# Nanobody replacements against a Sphingomonas helix-turn-helix protein

The surface covered by the binder consisted of short stretches of helix and their adjoining loops, where arginines stood among glycines, alanines and a few other small or nonpolar residues. It belonged to a helix-turn-helix domain-containing protein from Sphingomonas, and the binder was a nanobody (VHH) of 120 residues.

Target sequence: MDSNLTMLAALELAVRRIGGQSATARCRGVSQPTVHNWLRKAKKCPPEHVLGMEAASEVSRHDLRPDLYPREDATPTPAAPPLIEQARS

Starting nanobody: DVQLVESGGGLVQPGGSLRLSCAASGDLSGVLAMGWYRQAPGKQRELVATINDEGETFYADSVKGRFTISRDNAKNTVYLQMNSLRPEDTAVYYCNALKLIGPRLVRNYWGQGTLVTVSS

The predicted pose of the binder on its target:
Amino acid sequence: MDSNLTMLAALELAVRRIGGQSATARCRGVSQPTVHNWLRKAKKCPPEHVLGMEAASEVSRHDLRPDLYPREDATPTPAAPPLIEQARS
Amino acid sequence: DVQLVESGGGLVQPGGSLRLSCAASGDLSGVLAMGWYRQAPGKQRELVATINDEGETFYADSVKGRFTISRDNAKNTVYLQMNSLRPEDTAVYYCNALKLIGPRLVRNYWGQGTLVTVSS
């Protein structure tokens, strides 16, 4: 398995699940050229977008950025509930 | 807010075909994409196919060439045509809608699922 393709492939899959680069840009509040640069230049999901991309695409943070979210049996504390439920519940 | 109702699941023999439907209702403004996911017993839910608001389609490699996603905008309905079915396609199939509900805030909506069983 090609390790360079793991992060880029995960990002490509996430972008496909969201519906393409334009939809991804709207989802993350960035420009489409920014998403294009994630795919073409960085070839990995930026750190600040990993959790939002996971939430939108269901591509695991461990696949998007295994360097930031190791795959070992670390079960992270569940992400904070969606903003709607986080308020007072 | 968004309701999704799947139909069309059932029992089919290997090599057979089935067509799933997902009727969407409610406030569909801001829906970026709709799609089909599936979950077999003991496995994680996985993408099968998506179609975005511009009509572009994307497929999992395991179903490419056998499954086709399409949309009827007049009926707010998304379809999954499943051909050449195999036992490993057995799963509960869920319809999904991804909706932008605020600045950088998204919500996934899910149907209740429809069971597809591929068995002789």

All structures and binding outcomes here were predicted from modeled interfaces, not measured. Numbering is sequential along each chain rather than by an antibody scheme.

In the starting model, the binder's CDR2 loop lay against target R16, R17, G19, G20 and R26, while CDR3 reached I18, R28, A55 and A56. CDR1 touched target C27, and framework R45 formed a salt bridge with target E58. Each mutant was made from, and compared with, the best design so far, called the template.

## R104L

R104, in CDR3, rested against target R28. R104L was predicted to have no appreciable effect on binding. Leucine made the same contact, suggesting that it did not depend on the arginine's charge. The template was retained.

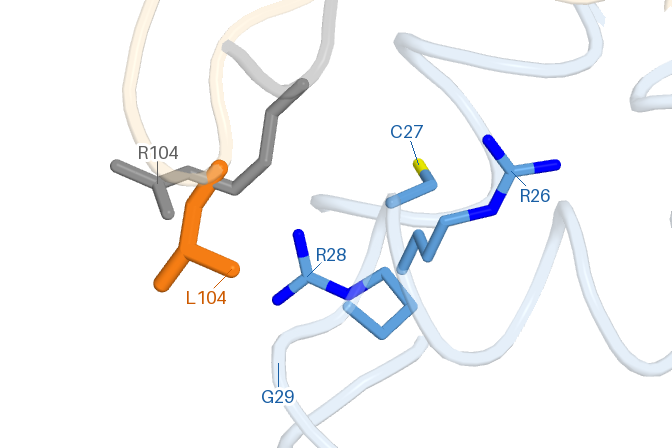
R104L near target R26, C27, R28 and G29, with the old side chain gray, the new one orange and target residues blue. Dashes in these pictures mark polar contacts in a single prediction; the text counts only contacts that most of the models share.

## L98Q+L105W

In CDR3, L98 lay against target I18 and A56, whereas L105 had no steady target contact. In simulations of the complex, the mutant was predicted to bind less favorably than the template and was discarded. It could not be placed reliably on the target. A polar amide may have suited the nonpolar patch poorly, but the bulky tryptophan could also have been responsible.

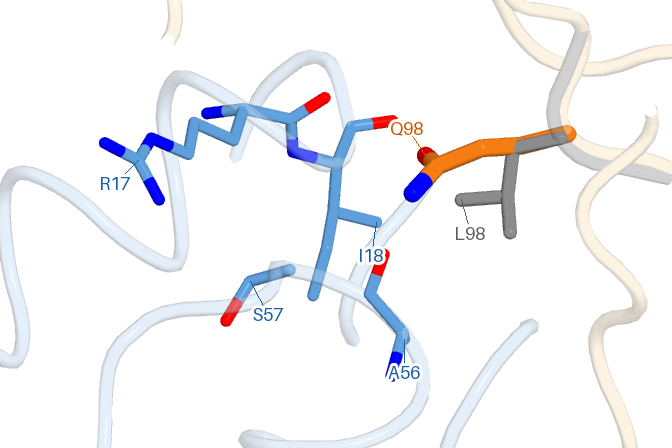
L98Q, overlaid on the earlier pose, near target R17, I18, A56 and S57.

## D53E

D53, in CDR2, formed a salt bridge with target R26. With D53E, the binder was expected to engage the target much as before. The longer glutamate kept the bridge, so charge seemed to matter more than exact reach. The template kept aspartate.

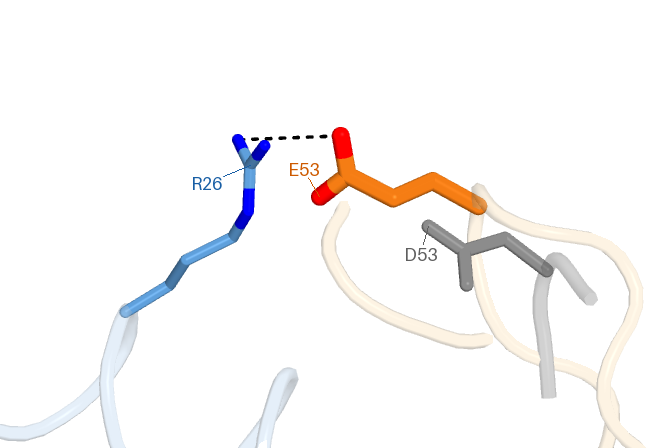
D53E beside target R26.

## E54Y+R104G

E54, in CDR2, had no steady partner, and R104 leaned on target R28. The pair was computed to enhance affinity and became the template.

Y54 lay against target S22 and R26 and hydrogen-bonded to the latter, while the backbone of G104 hydrogen-bonded to target R28. Binder E56 also gained a hydrogen bond to target S22. An aromatic ring is a good partner for arginine, and glycine may have let CDR3 approach more closely, although the two contributions could not be separated.

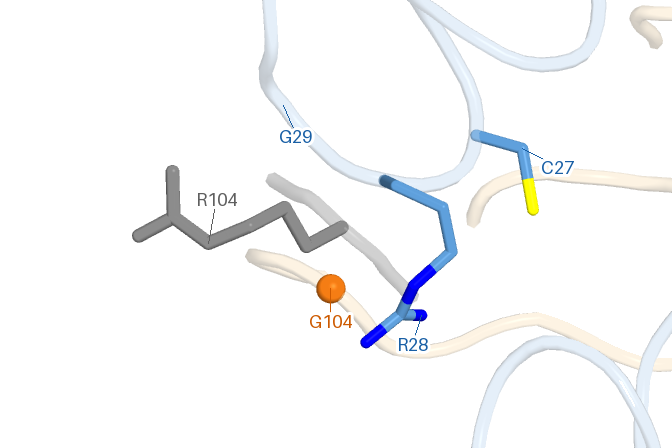
R104G near target C27, R28 and G29.

## L32V

L32, in CDR1, sat against target C27. L32V left predicted binding about the same and was not adopted. The shorter valine only grazed target A23, R26 and C27, while binder T50 gained a contact with target G19. A smaller nonpolar group was apparently sufficient.

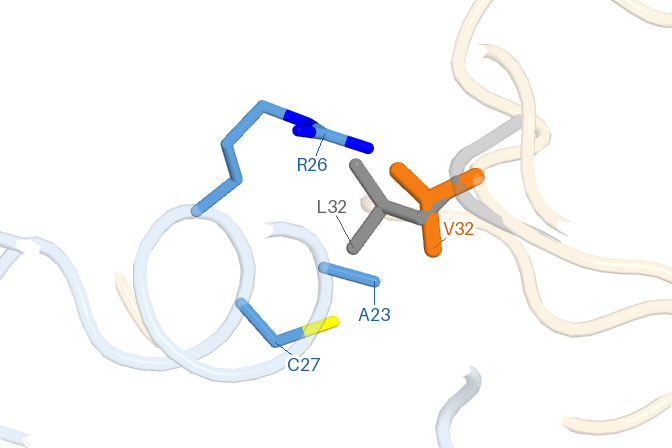
L32V near target A23, R26 and C27.

## V106T

V106, in CDR3, touched target A56. In the modeled complex, the V106T mutant bound about as favorably as the template, which stayed unchanged. Threonine contacted target C27 instead, and its similarity to valine in size and branching probably made it easy to accommodate.

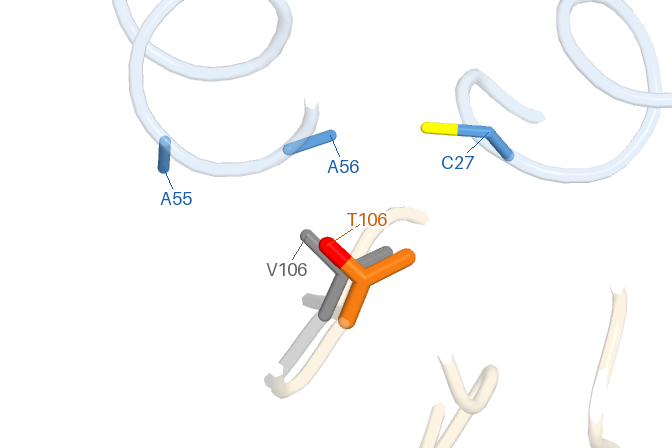
V106T near target C27, A55 and A56.

## N52Y+D53M

N52, in CDR2, lay against target G19 and hydrogen-bonded to its backbone, and D53 paired with target R26. With both replaced, the binder was predicted to bind far less readily, and the mutant was dropped. No dependable binding geometry emerged. Tyrosine may have been too large for such a close approach to the backbone, and methionine could not form a salt bridge; either might account for the loss.

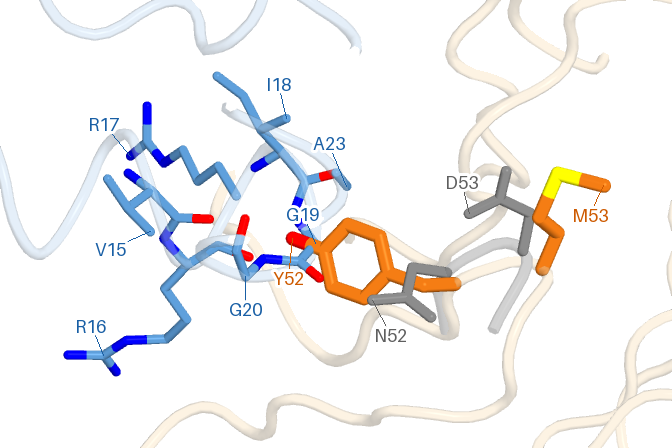
N52Y+D53M, overlaid on the earlier pose, near target R16, R17, I18, G19, G20 and A23.

## Y59K+L100I

Y59, in CDR2, brushed target R16, and L100, in CDR3, brushed target R26 and C27. The combination was computed to reduce affinity and was set aside. Its position on the target was uncertain. Such light contacts explained little, though lysine would have brought a positive charge near R16.

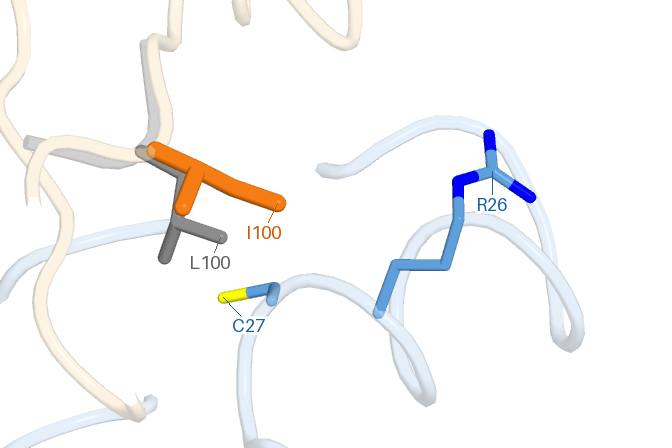
L100I near target R26 and C27.

## L98G+G104D

L98 covered target I18 and A56, and the backbone of G104 bonded to target R28. L98G+G104D greatly weakened predicted binding and was rejected. The model found no convincing placement. Glycine would have left the nonpolar patch uncovered, while aspartate, despite a charge complementary to R28, may have restricted the loop's backbone.

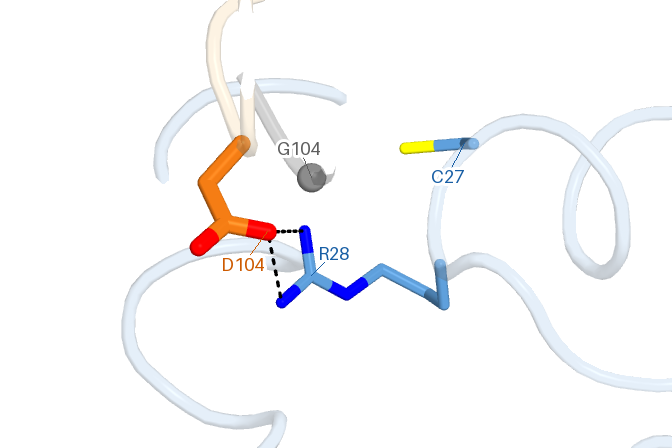
G104D near target C27 and R28.

## T50I+D53N

T50, in CDR2, hydrogen-bonded to the backbone of target R16 and touched R17, while D53 bridged to target R26. The simulated mutant was expected to bind far less favorably than the template and was not kept. Its orientation was unresolved. Isoleucine lacked threonine's hydroxyl and asparagine lacked aspartate's charge, so either polar anchor could have been the costly loss.

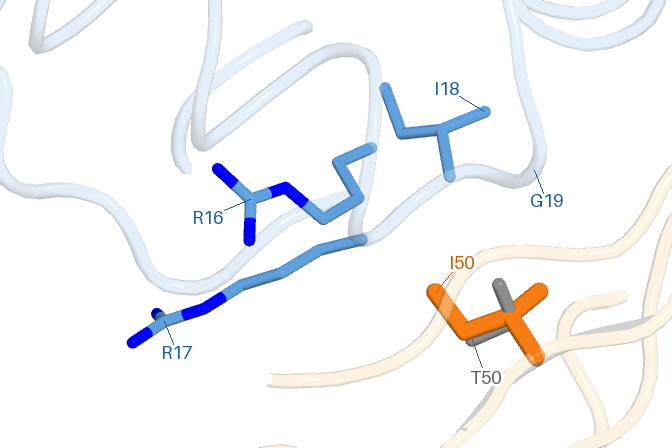
T50I, overlaid on the earlier pose, near target R16, R17, I18 and G19.

## L100M

L100 made only glancing contact with target R26 and C27. Carrying L100M, the binder was expected to bind about as before. Methionine touched the same residues just as lightly, and the backbone hydrogen bond from binder G104 to target R28 disappeared without an evident net cost. The template stood.

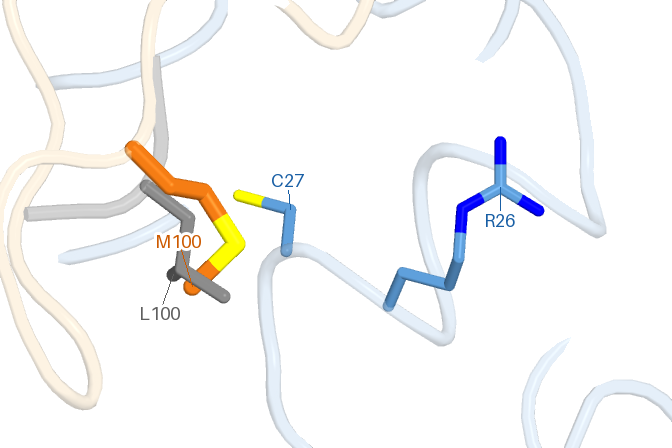
L100M near target R26 and C27.

## T50N

T50 bonded to the backbone of target R16 and rested against R17. T50N was modeled as an affinity-enhancing replacement and entered the template. Asparagine hydrogen-bonded to the backbones of both arginines. Its amide, which reaches farther than threonine's hydroxyl, probably better matched the exposed main chain at this helix end.

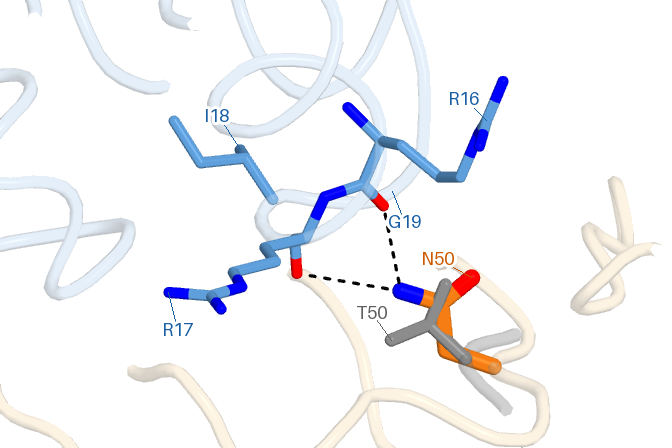
T50N near target R16, R17, I18 and G19.

## L100M+V106T

L100 still skimmed target R26 and C27, and V106 now lay against target A55 and A56. Together, the replacements improved predicted binding, and both were carried forward.

M100 remained in light contact with the same residues, and T106 touched A56, so the contacts did not explain the gain. Each replacement had been neutral alone, but on a template without N50. They may have cooperated with each other or benefited from that new background.

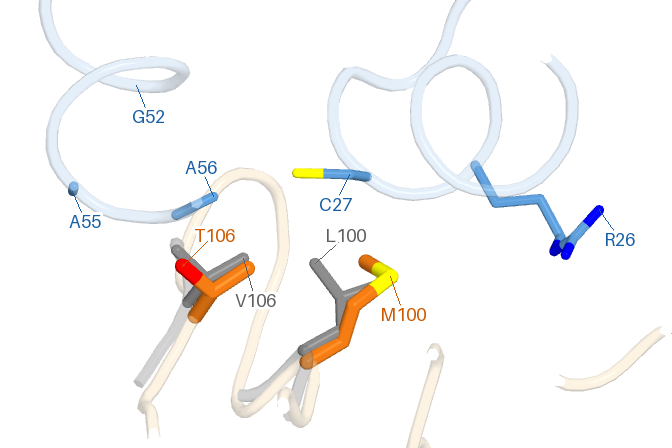
L100M+V106T near target R26, C27, G52, A55 and A56.

## E56M+L98Y

E56, in CDR2, hydrogen-bonded to target S22, and L98 fitted against target I18 and A56. In simulation, the mutant was predicted to bind much less favorably than the template and was abandoned. No trustworthy arrangement was found. Methionine gave up the carboxylate that bonded to serine, and tyrosine may have crowded the space that leucine had filled.

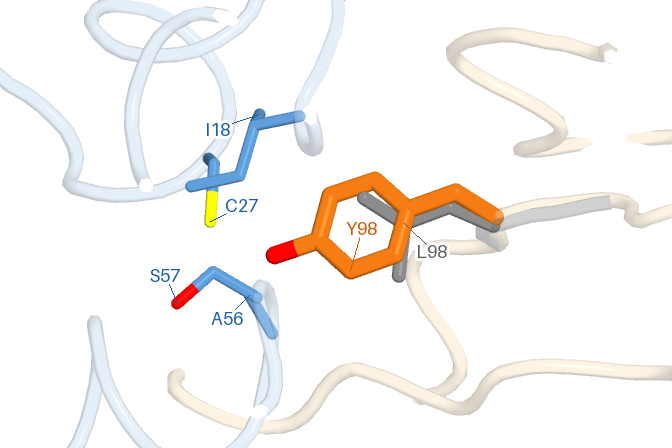
L98Y, overlaid on the earlier pose, near target I18, C27, A56 and S57.

## D53K

D53 supplied the negative charge opposite target R26. With D53K, the binder was predicted to bind far less readily, so aspartate stayed. The mutant had no well-defined place on the target. Lysine presumably turned attraction into repulsion. Since glutamate had been tolerated, this single replacement pointed to the importance of an acidic side chain.

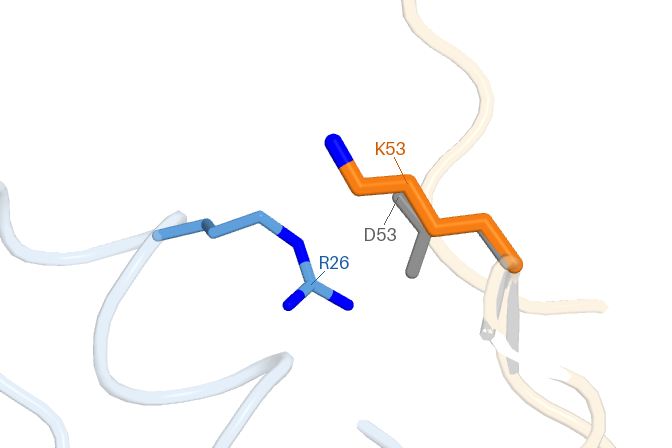
D53K, overlaid on the earlier pose, beside target R26.

## L32S

L32 provided a nonpolar contact with target C27. L32S was computed to reduce affinity sharply and was discarded. The binder could no longer be positioned with confidence. Valine had sufficed on an earlier template, so serine was probably too small or too polar to maintain the local packing.

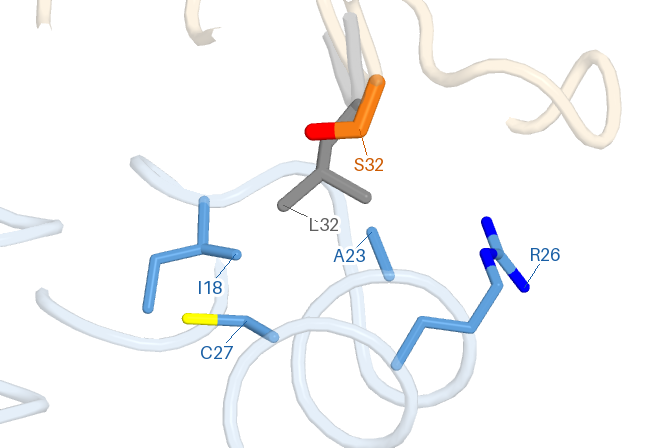
L32S, overlaid on the earlier pose, near target I18, A23, R26 and C27.

## Y54H+F58Q

Y54 touched target S22 and R26 and hydrogen-bonded to R26, while F58, also in CDR2, covered target R16, G19 and G20. Y54H+F58Q improved predicted binding and became the template.

Histidine kept both the packing and the hydrogen bond with R26, and glutamine covered the same residues as phenylalanine. A polar side chain may have suited the exposed glycine backbone better, but the contacts gave no clear reason, and neither replacement was tested alone.

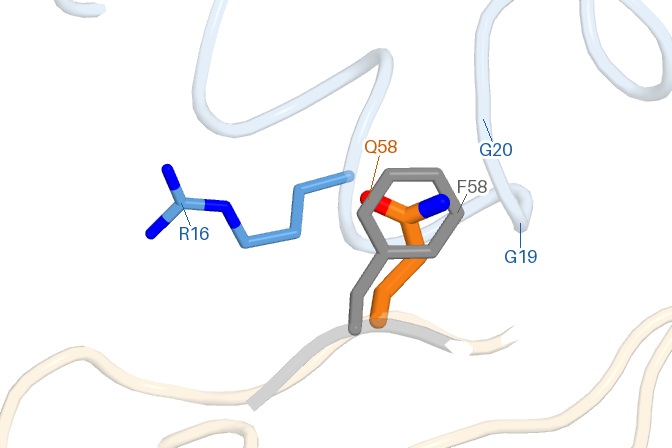
F58Q near target R16, G19 and G20.

## N52D+L98I

N52 bonded to the backbone of target G19 and touched G19 and A23, while L98 spanned target I18 and A56. The modeled mutant bound far less favorably than the template and was rejected.

D52 kept the A23 contact and formed a salt bridge with target R26, but lost G19. I98 touched I18 without reaching A56, and binder E56 lost its bond to target S22. Aspartate cannot donate a hydrogen bond as asparagine does, and isoleucine branches differently from leucine. The added salt bridge apparently could not offset the combined losses.

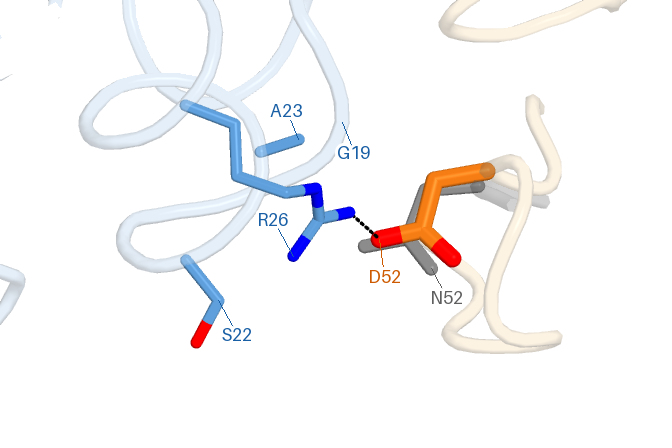
N52D near target G19, S22, A23 and R26.

## Q58F+M100L

Q58 lay across target R16, G19 and G20, and M100 now rested against target C27. With both returned to their starting identities, the binder was expected to bind much less readily, and the template was retained.

F58 touched the glycines but missed R16, L100 only grazed R26 and C27, and binder N52 lost contact with target A23. Both restored residues had served in earlier templates, so their value probably depended on the surrounding replacements.

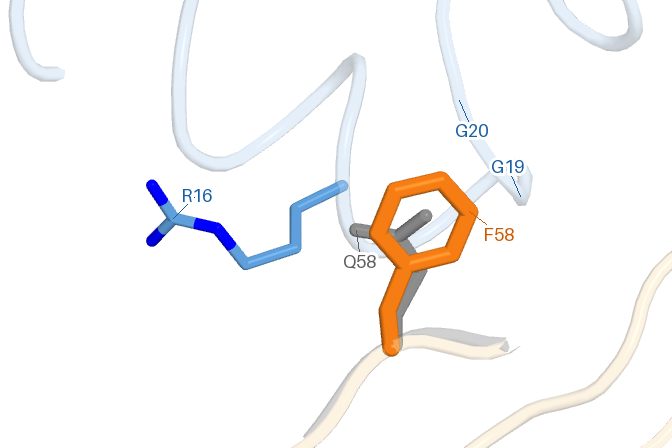
Q58F, with the old binder overlaid on the new pose, near target R16, G19 and G20.

## What the predictions favored

The best design carried T50N+E54H+F58Q+L100M+R104G+V106T. Its predicted binding was far better than that of the starting nanobody, and its interface was modeled with confidence.

Best design: DVQLVESGGGLVQPGGSLRLSCAASGDLSGVLAMGWYRQAPGKQRELVANINDHGETQYADSVKGRFTISRDNAKNTVYLQMNSLRPEDTAVYYCNALKMIGPGLTRNYWGQGTLVTVSS

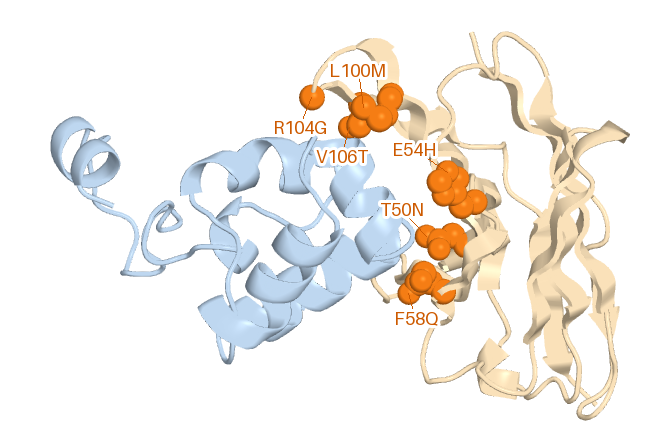
The whole final complex, with the target pale blue, the binder pale orange and side chains that differ from the start as orange spheres.

The predictions favored a polar CDR2 matched to the target's backbone and arginines. Amides at binder positions 50 and 52 bonded to the main chain of target R16, R17 and G19, with Q58 lying alongside. Target R26 was best met by an acid at 53 and a hydrogen-bonding ring at 54, and target S22 by E56. In the framework, Y37 and L47 lay against target R17 and D61 paired with target R16, although none was varied.

Nonpolar contacts completed the interface. The models favored leucine or valine at 32 near target C27, and leucine at 98 against target I18 and A56; every replacement of L98 fared worse, though always alongside another change. M100 and T106 were favored as a pair, while G104 and N108 supplied hydrogen bonds to target R28 and to the backbone of A55 and A56, respectively.

The clearest things to avoid were a positive charge at 53 and a small polar residue at 32. Paired replacements also cautioned against giving up backbone hydrogen bonds at 50 or 52, even when a new salt bridge was on offer.